The starting design was a 90-residue minibinder that laid its second and third helices, and the loop between them, across a largely helical face of an anti-anti-sigma factor from Pseudomonadaceae.

Starting design: MNKEEFIDLLKRFAEVFDEIDKKAVRIIKELIYLLEDYEDEVDPDFVVDMMKYLIDNGPPGGSAEEFKKKYPKEYKKAKELLKKLEKLVQ

Target: MFRLDHDSSAQPARMAIVGNLTIYEVRDAHAALLALLEAEERVPAWHLDLAAVEEIDSAGAQLLLALHKHLQQRGVQFAVHGHAAAAEELFELLHLHALLPGERQVPA

The binder's I27, M50, Y53 and L54 covered a hydrophobic patch formed by the target's L90, L93, L94 and L99. In the middle, binder E30 and L31 met target S58, while the loop reached target I23, R27 and Q62. All structures and binding effects described here were predicted by computer, and none was measured.

Step 1 changed E to I at position 41, a loop residue that lay against target I23, formed a salt bridge with R27 and hydrogen-bonded through its backbone to Q62. The modelled interaction became much weaker. No reliable pose emerged, so the salt bridge may have been anchoring the loop in this arrangement.

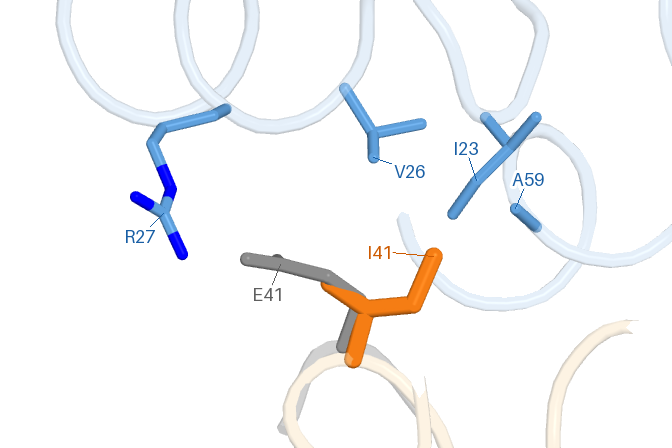
E to I at position 41, overlaid on the earlier pose, with the old side chain gray, the new one orange and target I23, V26, R27 and A59 blue. Only one of the repeated predictions is pictured each time, with dashes for its possible hydrogen bonds; some don't hold up in repeat predictions, and the text doesn't count them.

Step 2 changed K to Y at position 23, where the lysine touched target L93 and paired with E89. This greatly weakened the modelled interaction, and the binder could not be placed with confidence. Losing the positive charge facing target E89 was a plausible cause.

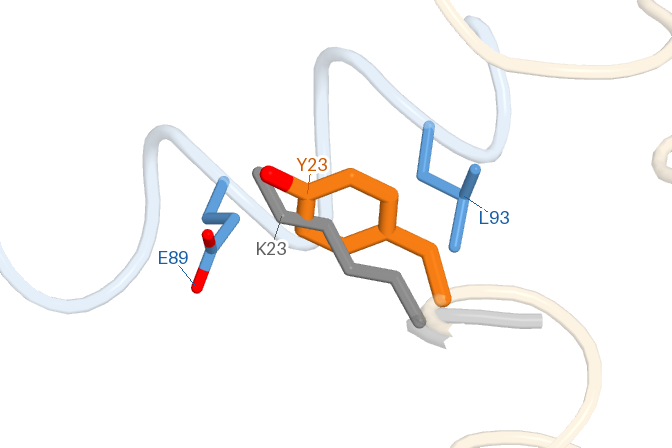
K to Y at position 23, overlaid on the earlier pose beside target E89 and L93.

Step 3 replaced the same lysine, K to M at position 23. Again the modelled interaction was much weaker and the pose uncertain. Methionine is similarly long and flexible, which suggested that charge mattered more than shape.

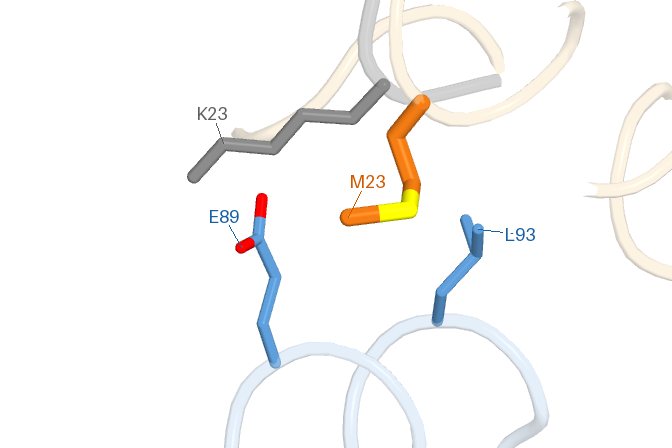
K to M at position 23, with target E89 and L93.

Step 4 changed E to D at position 30. The glutamate hydrogen-bonded to the side chain and backbone of target S58 and rested against D57, despite their like charges. The modelled interaction came out much weaker. Aspartate kept the bonds and the nearby like charge but lost the packing, so shortening probably gave up contact without removing repulsion.

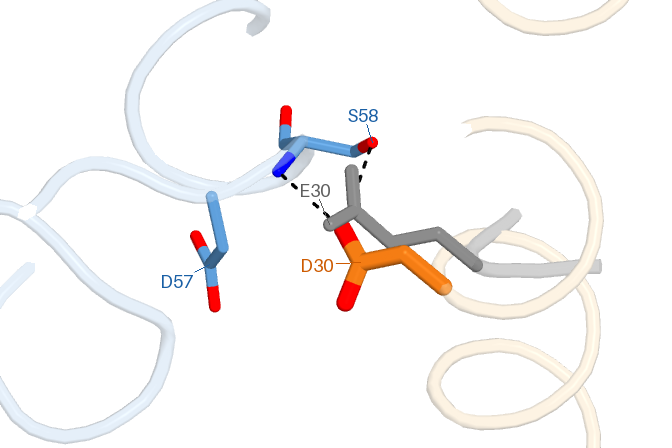
E to D at position 30, with target D57 and S58.

Step 5 combined Y to F at position 38, which lay on target I23, with V to L at position 42, which grazed target Q62. The modelled interaction weakened sharply, leaving no dependable pose. Either the missing hydroxyl or the extra bulk could have disturbed the loop.

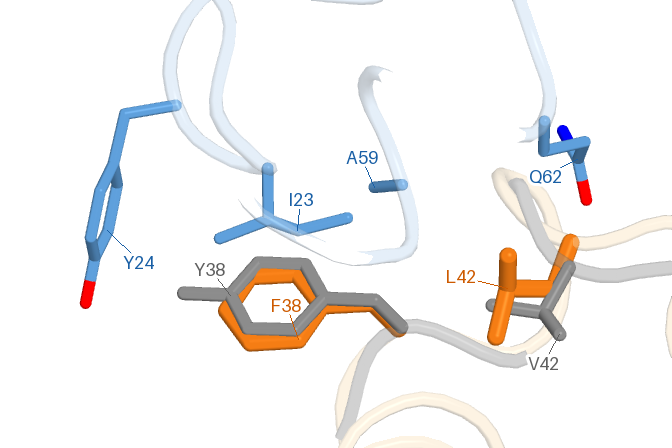
Y to F at position 38 and V to L at position 42, with target I23, Y24, A59 and Q62.

Step 6 altered that tyrosine alone, Y to I at position 38. A much weaker modelled interaction followed, with no settled placement. Hydrophobicity by itself apparently could not replace tyrosine beside target I23.

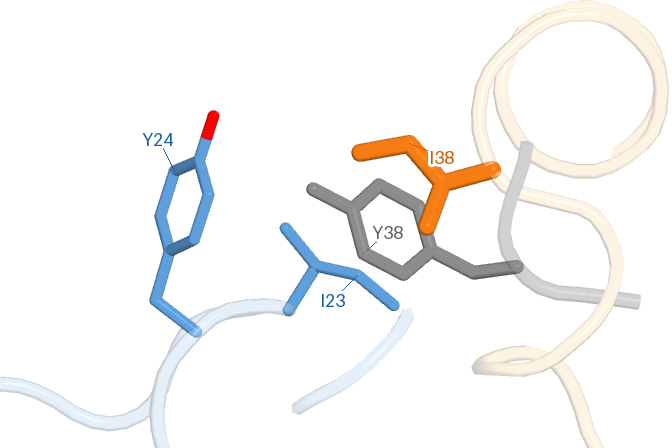
Y to I at position 38, with target I23 and Y24.

Step 7 made I to Y at position 27 and N to Y at position 57. The isoleucine sat on target L90, L93 and L94, and the asparagine hydrogen-bonded to target H95 and the backbone of L93. The modelled interaction was far weaker. Binder Y27 still met those leucines, while Y57 touched target H95 without the hydrogen bonds. Their loss, or crowding by either ring, may have been responsible.

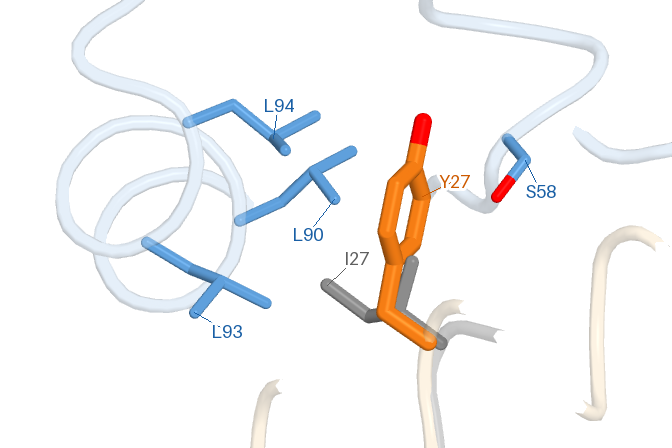
I to Y at position 27, with target S58, L90, L93 and L94.

Step 8 paired Y to V at position 38, next to target I23, with L to Y at position 54, which rested on target L93 and L94. The modelled interaction fell off steeply. Without a trustworthy pose, contacts could not explain the loss.

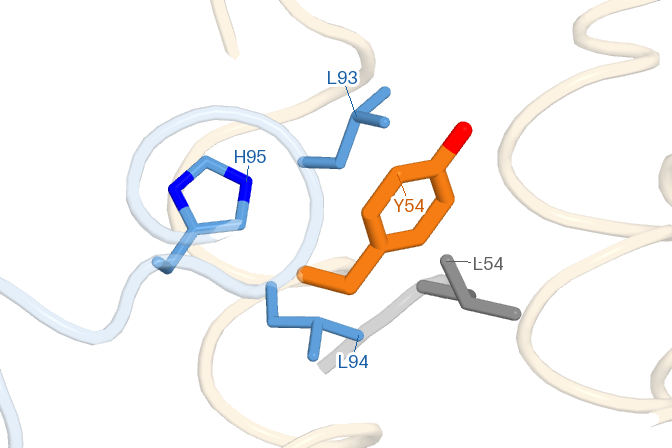
L to Y at position 54, with target L93, L94 and H95.

Step 9 changed I to A at position 27, on the leucine patch, and N to F at position 57, the partner of target L93 and H95. The pair left the modelled interaction much weaker and the pose unresolved. Alanine offers little packing and phenylalanine cannot make asparagine's hydrogen bonds, so both could have contributed.

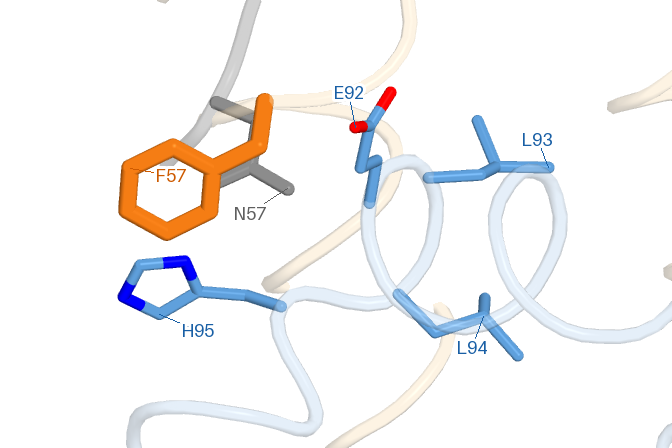
N to F at position 57, with target E92, L93, L94 and H95.

Step 10, still from the starting design, made L to Q at position 31 and Y to S at position 53. The leucine had touched target S58, and the tyrosine target L94 and L99. The modelled interaction got stronger. Binder Q31 hydrogen-bonded to target S58 and Q62, and binder S53 to target H95 and the backbone of L94. Both plausibly satisfied polar groups, though neither change was tested alone.

The pose also shifted. Binder R26 lost its salt bridge to target E89, binder Y38 moved from target I23 to R27, and binder E41 now lay on target H30. This became the best design so far, and both changes were carried forward.

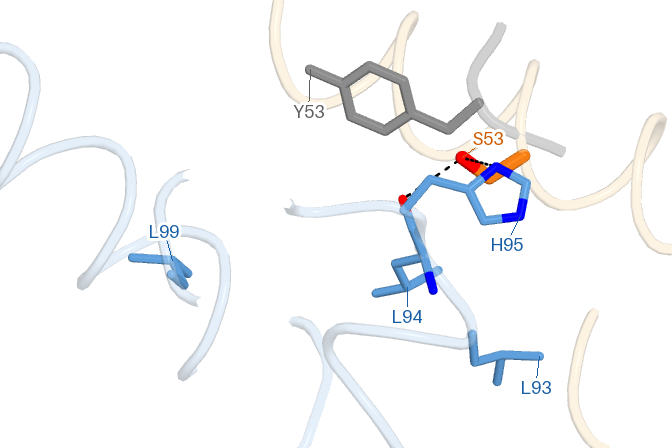
Y to S at position 53, with target L93, L94, H95 and L99.

Step 11 changed E to N at position 30, where glutamate still lay on target D57 and bonded to S58. The modelled interaction weakened. Asparagine removed the charge conflict and hydrogen-bonded to target D57, but surrendered the bonds to S58, which seemed to be worth more.

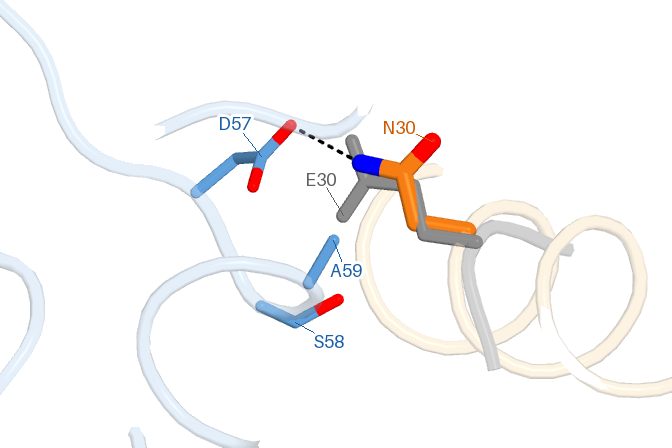
E to N at position 30, with target D57, S58 and A59.

Step 12 combined Y to H at position 33 and Y to K at position 38, whose rings lay on target I23 and R27 respectively. The result was a much weaker modelled interaction. Histidine kept its contact, but lysine only brushed target I23, V26 and R27, perhaps repelled by the arginine.

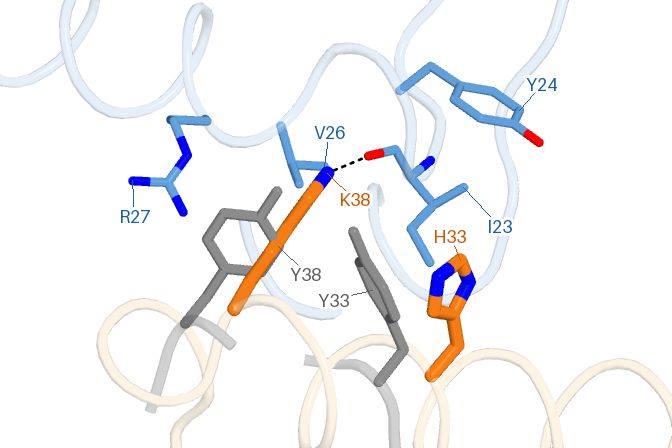
Y to K at position 38 and Y to H at position 33, with target I23, Y24, V26 and R27.

Step 13 changed only the ring on target R27, Y to L at position 38. The modelled interaction got weaker. Leucine scarcely reached target V26 and R27, presumably lacking the length and flat face that suit tyrosine to an arginine.

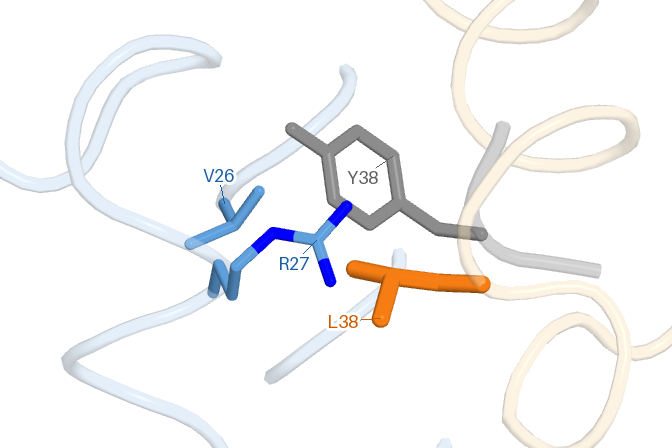
Y to L at position 38, with target V26 and R27.

Step 14 joined E to D at position 30, facing target D57 and S58, with Y to H at position 33, on target I23. Together they weakened the modelled interaction. Histidine again held its contact, while aspartate stayed near target D57 and lost the bonds to S58, making it the likelier cause.

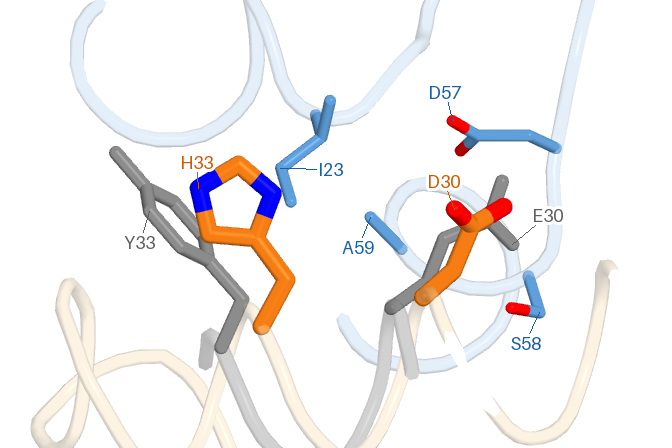
E to D at position 30 and Y to H at position 33, with target I23, D57, S58 and A59.

Step 15 made Y to P at position 38, on target R27, and F to P at position 46, on target Q62, L65 and K69. The modelled interaction was weaker. Binder P38 made no lasting contact and P46 kept only target L65. A new salt bridge from binder D37 to target R27 apparently could not offset the lost rings or possible backbone strain.

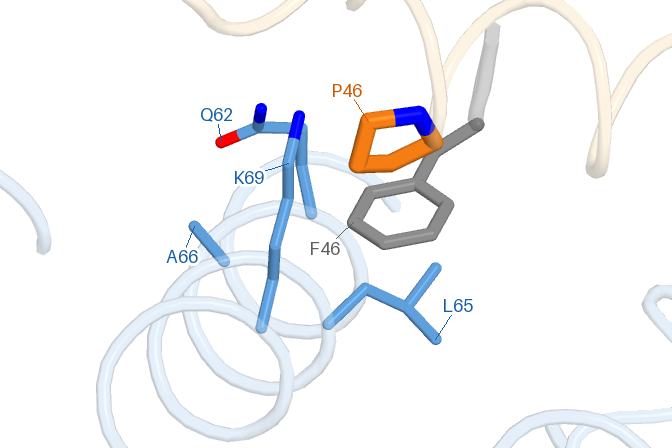
F to P at position 46, with target Q62, L65, A66 and K69.

Step 16 changed L to A at position 34, which sat among target I23, A59 and Q62. The modelled interaction lost strength. Alanine only grazed target I23, probably leaving a gap that leucine had filled.

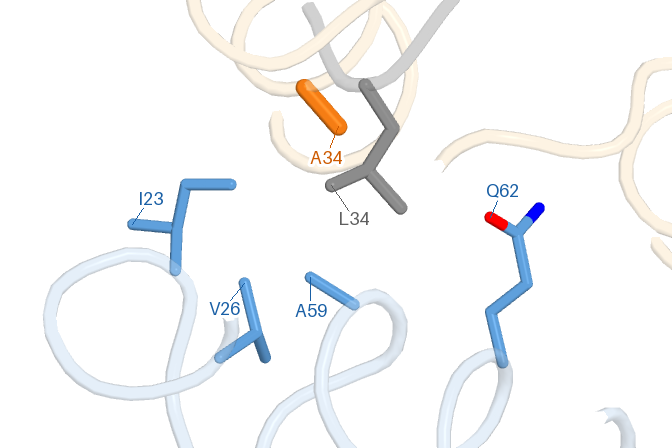
L to A at position 34, with target I23, V26, A59 and Q62.

Step 17 changed N to T at position 57, the hydrogen-bond partner of target H95 and the L93 backbone. The modelled interaction was essentially unchanged. Threonine made the same bonds, suggesting that either small polar residue could serve, and asparagine was retained.

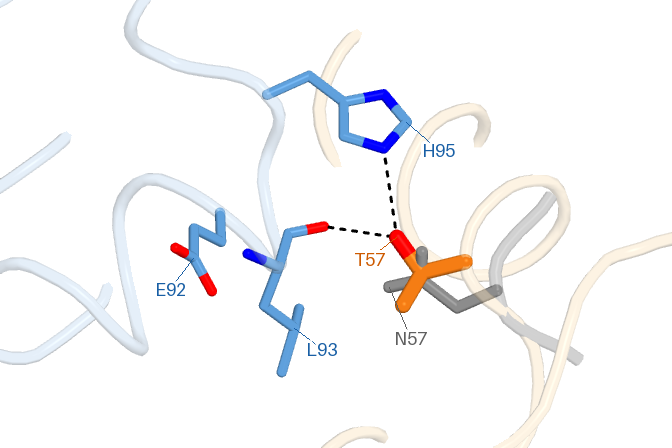
N to T at position 57, with target E92, L93 and H95.

Step 18 paired L to Y at position 34, amid target I23, A59 and Q62, with L to A at position 54, by now only skimming target L94. The modelled interaction became far weaker, with no credible pose. Tyrosine may have been too large, or alanine may have loosened the binder's own helix packing.

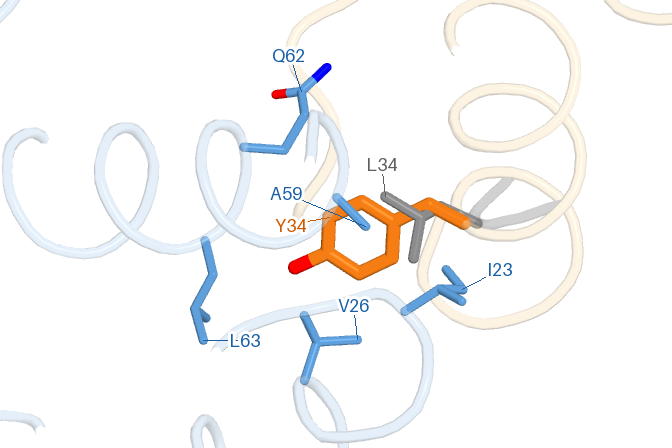
L to Y at position 34, with target I23, V26, A59, Q62 and L63.

Step 19 returned to E to I at position 41, where the glutamate now rested on target H30. The modelled interaction grew stronger, and the change was kept. Isoleucine nestled against target V26, H30 and L63, although binder F46 lost touch with target Q62 and K69. The contrast with step 1 probably reflected the shifted pose, which left no salt bridge to sacrifice and brought a hydrophobic surface within reach.

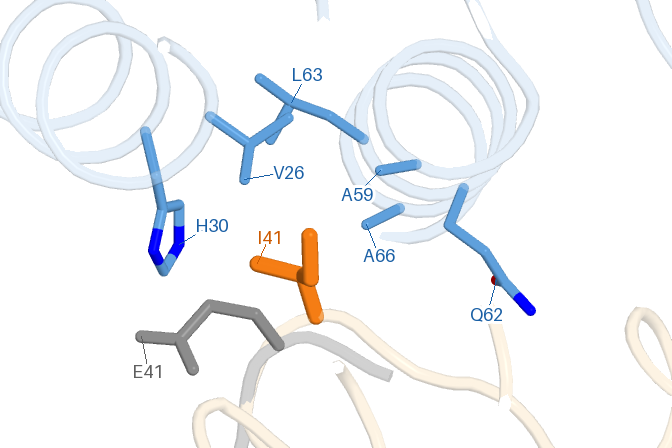
E to I at position 41, with target V26, H30, A59, Q62, L63 and A66.

That design was the best overall, with a modelled interaction much stronger than at the start and a confidently predicted interface. It carried L to Q at position 31, E to I at position 41 and Y to S at position 53.

Final design: MNKEEFIDLLKRFAEVFDEIDKKAVRIIKEQIYLLEDYEDIVDPDFVVDMMKSLIDNGPPGGSAEEFKKKYPKEYKKAKELLKKLEKLVQ

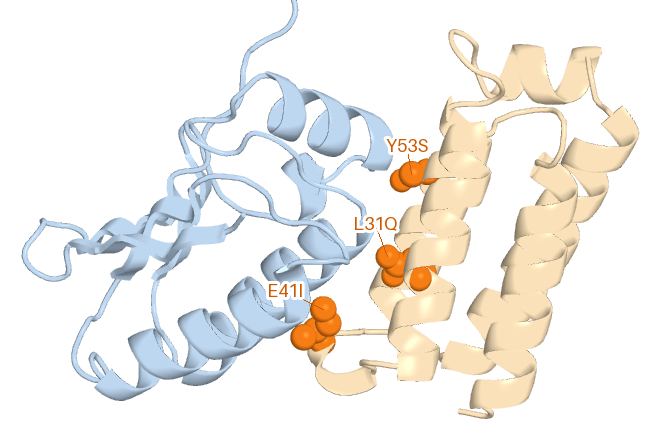
The final complex, with the target pale blue, the binder pale orange and side chains that differ from the start as orange spheres.

Against this target, the predictions favored a hydrogen-bonded center flanked by hydrophobic packing. Long polar side chains, binder E30 and Q31, served target S58, with Q31 also reaching Q62. Small polar ones, binder S53 and either N or T at position 57, suited target H95 and the neighboring backbone. Binder I27 and M50 covered the leucine patch, with a positive K23 facing target E89. On the other flank, the preference was for binder L34 on target A59 and Q62, binder F46 on target L65, and binder Y38 against target V26, R27 and H30. Isoleucine at position 41 was favored only once Q31 and S53 were present.

The predictions disfavored removing the charge at binder position 23, shortening the side chain at 30, trimming the leucine at 34, and every replacement tried for Y38. Aromatic residues at 57 also looked worth avoiding, though they were tested only alongside other changes.